The target is a 4,5-dioxygenase from Aphanomyces, or possibly one domain of it: MSIANNGGWKEIKFYHAHVYFAEDKVAVAESVHALVGEMWSQLQLGEMRREPFGPHPLGNFQVLVPVVDFSEFARWMSFNRQGLSVLLHPITPNQVDDHNLYSLWVGPSVSNLDMDYLAKLDSVFQKMGMSDDEIVSSLVQFDPKVVEQVRKYL

The starting design is an 81-residue minibinder: GRRRDDDDDDDRERRKRRLRREFAELLGELQKVIRRIVRLEKEDRDGDEDEEDRQRRIRKLQKELQKLEKKLMKVVKELNE

The predicted pose of the binder on its target:
């Protein structure tokens, strides 16, 4: 059995970054969130969420990172995360693989992402008959007001 | 003519923006319902009364999920028109 090159990485247009924080690190997370907003004002920056949601077991905030910004953003985050764990995952049609096989971590990983939630979401997209492009586009556009800001990358 | 084509393009773009906004809202609701179903499926069960109530809640959420799936598919079809 040979391992073939999986060319799917060439199709990545966006990453999500999730910056995680425990309850006792909210002030640190607020500082990082503000700094991201200041240094990366062209990127879509999500609200601080102090409660788990989706597959995320901790408070976190999200950043939508176009692939053209990925290298600089990741390097910047490695110096400026202030000890917080950061997930960088591509946005592909496969939610489970994005958070497992394809995930990257800046700092310590978070081991208990809800893979059952992600698998169920994948199953729903398949049941609906959504194309790969429809799935990816949908996950990028979580706030209609932001669509104009990211249109140049689509 | 060309003027009609310009007006049609503006209307089409306005409709697409509205449809994309609707899709994003429905997807967010669908994801919330999925999370609730998964959490209920994982809960530790105590007693028959708690299990019957849990299953009833799961079935209610599954019906809500199905309604959201249908609404999302309708929006997807309209976006592709």
């Amino acid at each position: 059995m040979s391992i073939a090159n999986n060319g799917g990485w060439k199709e990545i247009k966006f990453y999500h970054a999730h910056v995680y924080f425990a309850e006792d690190k909210v002030a640190v997370a607020e500082s990082v969130h503000a700094l991201v907003g200041e240094m990366w004002s062209q990127l879509q920056l999500g609200e601080m969420r102090r409660e788990p949601f989706g597959p995320h077991p901790l408070g976190n905030f999200q950043v939508l990172v176009p692939v053209v910004d990925f290298s600089e953003f990741a390097r910047w985050m490695s110096f400026n995360r202030q000890g917080l764990s950061v997930l960088l995952h591509p946005i592909t049609p496969n939610q489970v693989d994005d958070h497992n096989l394809y995930s990257l971590w800046v700092g310590p990983s978070v081991s208990n992402l809800d893979m059952d939630y992600l698998a169920k979401l994948d199953s729903v997209f398949q049941k609906m008959g959504m194309s790969d492009d429809e799935i990816v586009s949908s996950l990028v556009q979580f706030d209609p007001k932001v669509v104009e800001q990211v249109r140049k990358y689509l | 003519g060309r003027r009609r084509d310009d007006d049609d393009d503006d209307d089409r773009e306005r409709r697409k923006r509205r449809l994309r906004r609707e899709f994003a809202e429905l997807l967010g609701e669908l994801q919330k319902v999925i999370r609730r179903i998964v959490r209920l499926e994982k809960e530790d069960r105590d007693g028959d009364e708690d299990e019957e109530d849990r299953q009833r809640r799961i079935r209610k959420l599954q019906k809500e999920l199905q309604k959201l799936e249908k609404k999302l598919m309708k929006v997807v079809k309209e976006l592709n028109e």

The site centres on a helical stretch of the target bearing hydrophobic Tyr117, Leu121, Val124, Phe125 and Met128 alongside charged Asp116, Lys120 and Lys127. Around it lie Asp114, Met130, Glu134, Ser138, Leu139 and a loop carrying Arg49, Pro52 and Phe53. The binder meets it with two helices. Every structure and binding outcome here comes from a prediction model, and none has been measured. Each mutant is compared with the baseline, the best design so far.

What does Ile34Tyr + Lys42Arg do to the starting design? In the binder's first helix, Ile34 nestles among the target's Tyr117, Lys120, Leu121 and Val124, while Lys42 forms salt bridges with its Asp114 and Asp116. The mutant ranks far worse and cannot be placed reliably on the target. Arginine keeps the positive charge, so the bulky tyrosine is the likelier cause, though the pair cannot prove it.

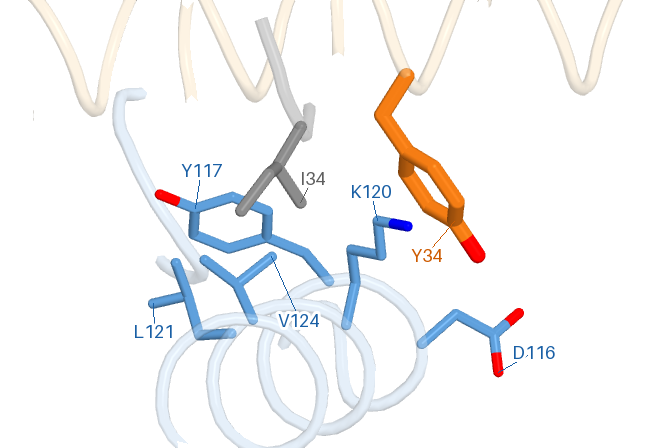
Ile34Tyr near the target's Tyr117, Lys120, Leu121 and Val124, with the old side chain gray, the new one orange and target residues blue. Dashes in these pictures mark polar contacts in a single prediction; a bond that most other predictions lack is treated as absent in the text.

How does Gln31Val + Arg45Ala fare? Gln31, in the first helix, rests against the target's Tyr117, and Arg45, in a binder loop, has no lasting contact. The modelled interface deteriorates sharply, leaving the binding position uncertain. Valine may be too short for Tyr117 and is less suited to a helix, but either replacement could be responsible.

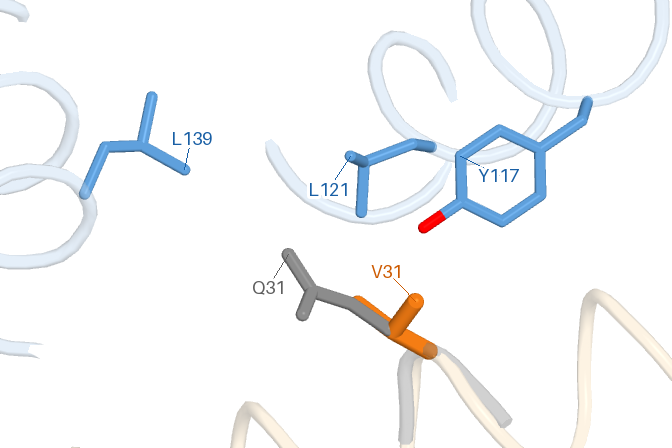
Gln31Val, overlaid on the earlier pose, with the target's Tyr117, Leu121 and Leu139.

What happens with Ile34Met alone, where isoleucine sits between the target's Tyr117, Lys120, Leu121 and Val124? It is predicted to weaken binding greatly, and no dependable arrangement emerges. Methionine is hydrophobic and similar in size, but unbranched and flexible, which suggests that this hollow demands a particular shape as well as a nonpolar side chain.

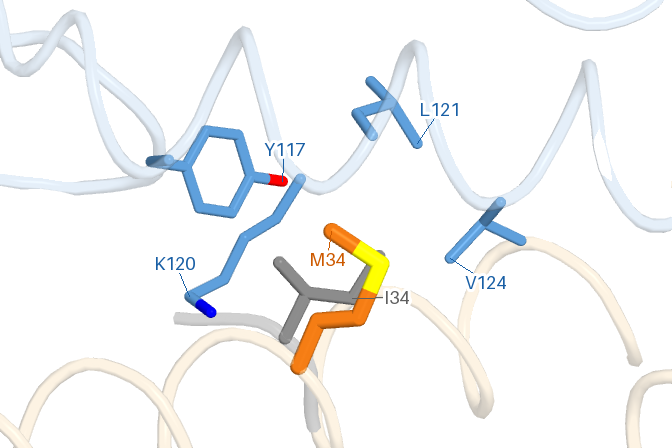
Ile34Met among the target's Tyr117, Lys120, Leu121 and Val124.

What about Glu69Lys + Met73Val, in the second helix? Glu69 lies along the target's Val124, Lys127 and Met128 and forms a salt bridge with Lys127, while Met73 touches Met128. This mutant ranks much worse, with no trustworthy placement. Setting one lysine against another plausibly turns attraction into repulsion, although the shorter valine may also cost some packing.

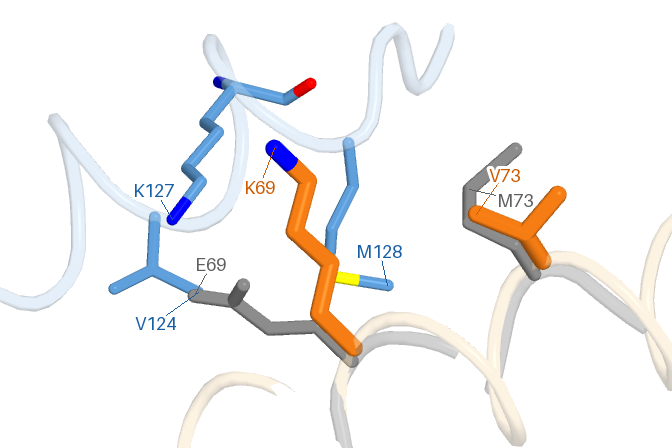
Glu69Lys + Met73Val, overlaid on the earlier pose, with the target's Val124, Lys127 and Met128.

What follows from Val38Ile, which adds a carbon to a first-helix side chain touching the target's Asp116, Tyr117 and Lys120? The modelled interaction gets weaker. Isoleucine keeps only the contact with Asp116, so the larger side chain apparently cannot settle where valine does.

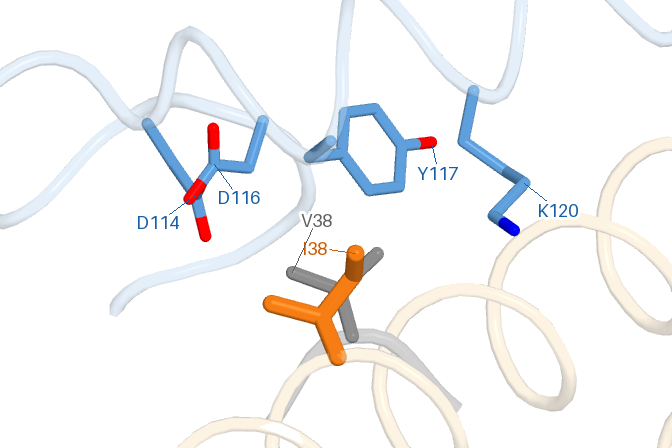
Val38Ile beside the target's Asp114, Asp116, Tyr117 and Lys120.

And what of Lys42Arg by itself, where lysine pairs with the target's Asp114 and Asp116? The ranking is essentially unchanged, and the baseline stays. Arginine keeps the salt bridges, so either positive side chain seems to suit this acidic patch. That also points to Ile34Tyr as the trouble in the first mutant.

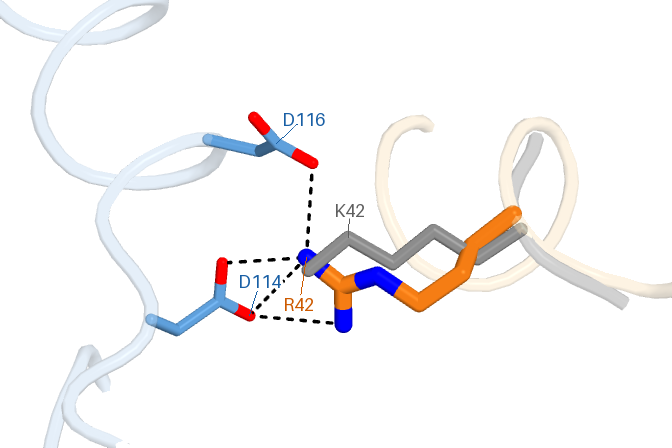
Lys42Arg with the target's Asp114 and Asp116.

How does the second helix respond to Glu51Ala + Glu69Gln? Glu51 has no persistent target contact, whereas Glu69 pairs with the target's Lys127 and leans on Val124 and Met128. The combination is expected to hurt. Ala51 makes no lasting contact either, and Gln69 still touches Val124 and Met128 but loses Lys127. The missing charge is the likely reason, though an effect of Ala51 cannot be excluded.

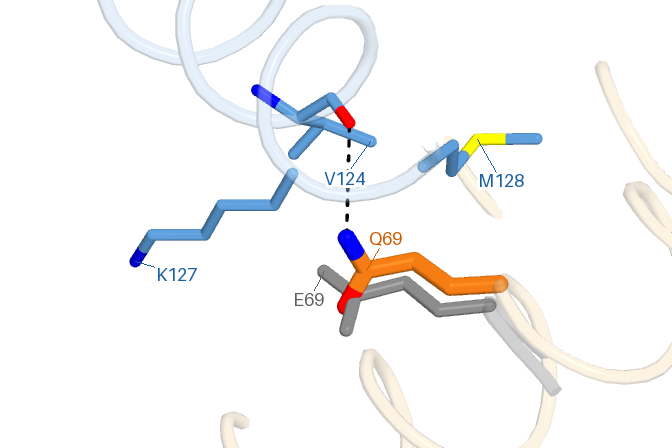
Glu69Gln facing the target's Val124, Lys127 and Met128.

What comes of Ile34Arg + Leu72Asp? Ile34 fills the hollow by the target's Leu121 and Val124, and Leu72, in the second helix, lies against Met128. The modelled interaction gets far weaker, and the docking becomes uncertain. Each replacement puts a charge against a hydrophobic surface, where shedding water is costly, so either or both could account for this.

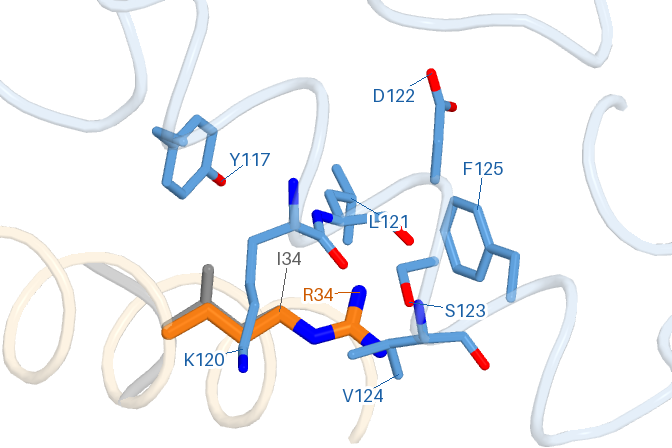
Ile34Arg, overlaid on the earlier pose, with the target's Tyr117, Lys120, Leu121 and Val124.

What does Val38Ala do, trimming the side chain that meets the target's Asp116, Tyr117 and Lys120? It ranks far worse, with no reliable placement. Alanine probably leaves a gap. Together with the isoleucine result, this suggests a space closely matched to valine.

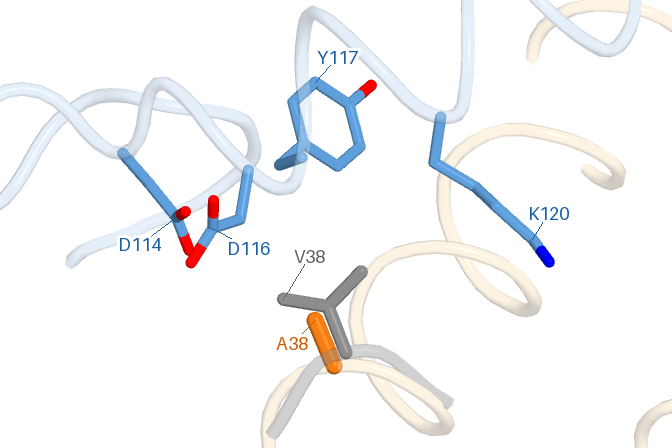
Val38Ala, overlaid on the earlier pose, with the target's Asp114, Asp116, Tyr117 and Lys120.

How does Leu27Phe fare, at a first-helix position where leucine touches the target's Phe125? The modelled interface improves greatly, and this mutant becomes the baseline. Phe27 keeps Phe125 and also reaches Leu121 and Leu139, while the binder's Gln31 gains a hydrogen bond to the target's Tyr117. The broad ring seems to fill hydrophobic space that leucine leaves open.

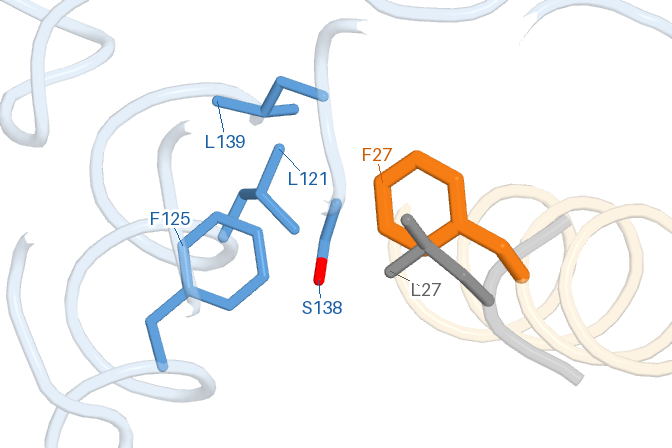
Leu27Phe among the target's Leu121, Phe125, Ser138 and Leu139.

With Phe27 in place, what is the effect of Ile34Ala + Ile37Tyr? Ile34 occupies its hollow beside the target's Tyr117 and Leu121, while Ile37, a helical turn along, only grazes Lys120. The pair is predicted to weaken binding severely, and the complex has no dependable geometry. Emptying the hollow is a plausible cause, but the tyrosine could also get in the way.

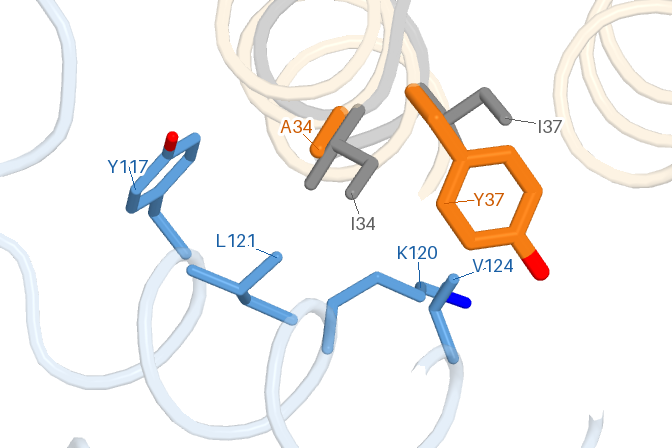
Ile34Ala + Ile37Tyr, overlaid on the earlier pose, with the target's Tyr117, Lys120, Leu121 and Val124.

What happens with Leu65Trp, where a second-helix leucine just brushes the target's Val124? The mutant ranks much worse. Tryptophan lies against Lys120 and Val124, and the binder's Phe23 picks up the target's Met130. However, Ile34 loses Val124, and Glu69 loses both Val124 and Met128. The large ring appears to make its contacts by displacing more valuable ones.

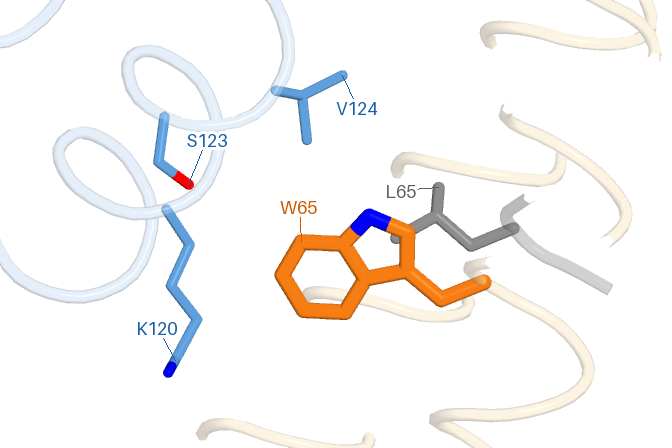
Leu65Trp beside the target's Lys120, Ser123 and Val124.

What about Gly28Glu + Asn80Lys? Gly28, in the first helix, has no regular target contact, and Asn80, near the end of the second, forms a hydrogen bond with the target's Glu134. The pair is predicted to strengthen binding and joins Phe27 in the new baseline. Glu28 makes a salt bridge with the target's Arg49 and rests on Phe53, while Lys80 makes one with Glu134. Matching charges at the rim probably helps, and replacing glycine may steady the helix, but neither replacement can be credited separately.

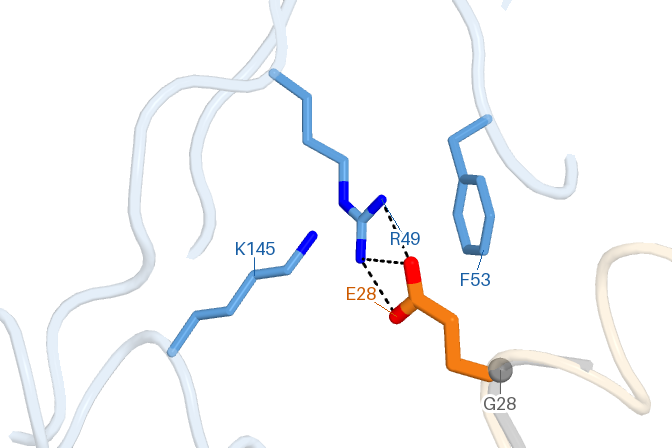
Gly28Glu with the target's Arg49, Phe53 and Lys145.

What does Glu69Asp do, shortening the acid that spans the target's Val124, Lys127 and Met128? The modelled interface deteriorates badly. Asp69 keeps only Met128 and loses the salt bridge with Lys127, although the binder's Leu65 now meets Val124. Taken with the lysine and glutamine mutants, this suggests that the position needs both negative charge and enough length to deliver it.

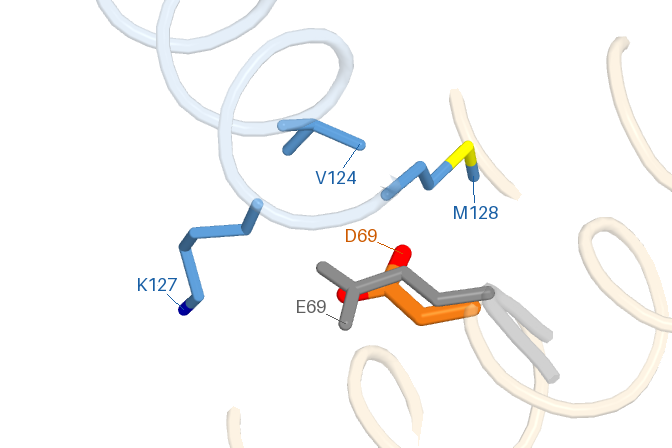
Glu69Asp facing the target's Val124, Lys127 and Met128.

How does Arg21Lys compare, where a first-helix arginine makes only glancing contact with the target's Pro144? It ranks about the same and is not carried forward. Lysine has no lasting contact, and so marginal a position probably has little to lose.

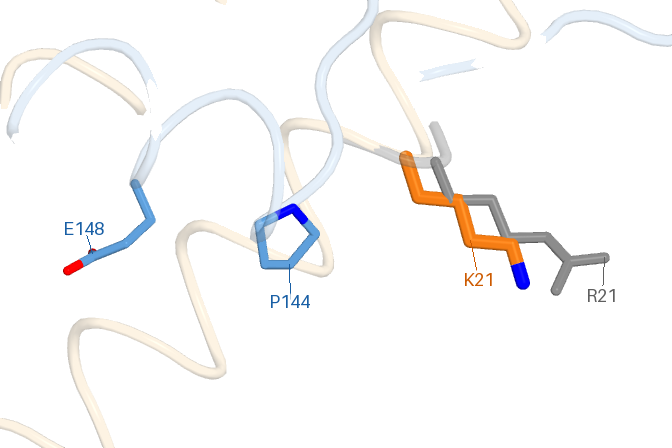
Arg21Lys near the target's Pro144 and Glu148.

What follows from Met73Ile, in the second helix, where methionine now lies against the target's Met128 and Met130? Predicted binding hardly changes, and the baseline keeps methionine. Isoleucine only skims those residues, which suggests that close packing here matters little. That makes the charge reversal the likelier problem in Glu69Lys + Met73Val, although valine itself is untested alone.

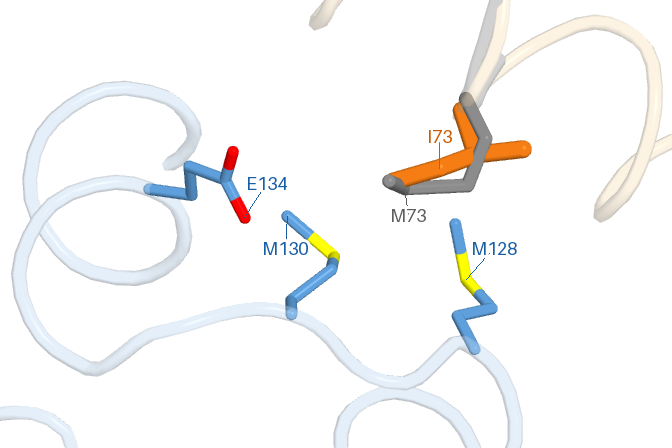
Met73Ile beside the target's Met128, Met130 and Glu134.

And Arg39Pro, which replaces a first-helix residue with no sustained target contact? The ranking holds about level, so the baseline stands. Pro39 makes no lasting contact either, but other binder residues shift: Phe27 gains Leu121, Arg35 trades Pro52 for Phe53, and Leu65 gains Val124, while Val38 loses Tyr117 and Lys42 loses its salt bridge with Asp114. Proline usually disrupts helices, and these contacts do not clearly explain the tolerance.

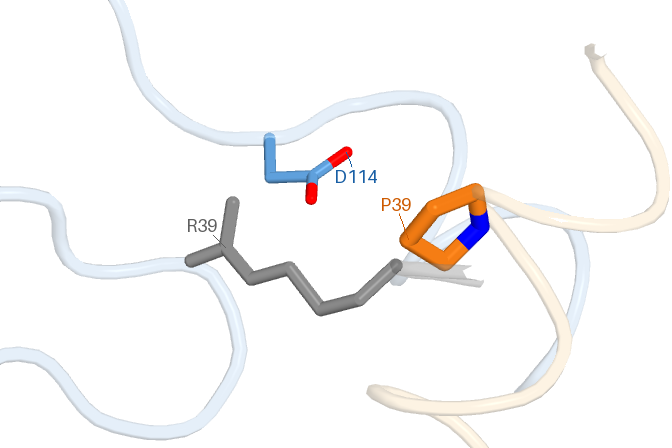
Arg39Pro near the target's Asp114.

What does Leu30Tyr do, where a first-helix leucine now lightly touches the target's Leu121 and Val124? It is expected to hurt a great deal. Tyr30 presses on Val124, and the binder's Phe27 and Gln31 gain packing with Leu121 and Tyr117 respectively. Yet Ile34 loses Val124, Arg35 loses Pro52 and Val76 loses Glu134. As with Leu65Trp, a ring crowding Val124 seems to unseat Ile34.

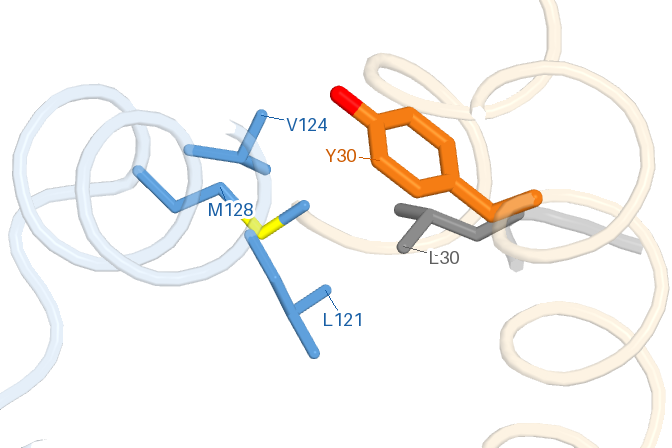
Leu30Tyr beside the target's Leu121, Val124 and Met128.

The best design overall carries Leu27Phe + Gly28Glu + Asn80Lys and ranks far better than the start, with a confidently predicted interface: GRRRDDDDDDDRERRKRRLRREFAELFEELQKVIRRIVRLEKEDRDGDEDEEDRQRRIRKLQKELQKLEKKLMKVVKELKE

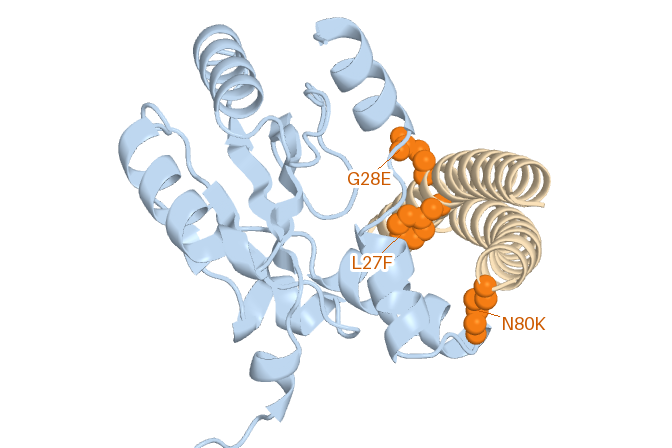
The whole final complex, with the target pale blue, the binder pale orange and side chains that differ from the start as orange spheres.

The predictions favor a closely fitted hydrophobic strip along the binder's first helix. Position 27 does best with an aromatic ring against the target's Phe125 and Leu139. Position 34 prefers isoleucine among Tyr117, Lys120, Leu121 and Val124, and position 38 prefers the compact valine. Gln31, which forms a hydrogen bond with the target's Tyr117, and Leu72, against Met128, are sensible to keep, though neither is tested alone.

Around that strip, the predictions favor complementary charges: glutamate at binder position 69 for the target's Lys127, lysine or arginine at 42 for Asp114 and Asp116, and, as a pair, glutamate at 28 for Arg49 with lysine at 80 for Glu134. Positions 21, 39 and 73 tolerate the replacements tried. They weigh against reshaping positions 34 and 38, removing the charge or reach at 69, and adding large rings at 30 or 65, where new contacts with the target's Val124 come at the expense of those already there.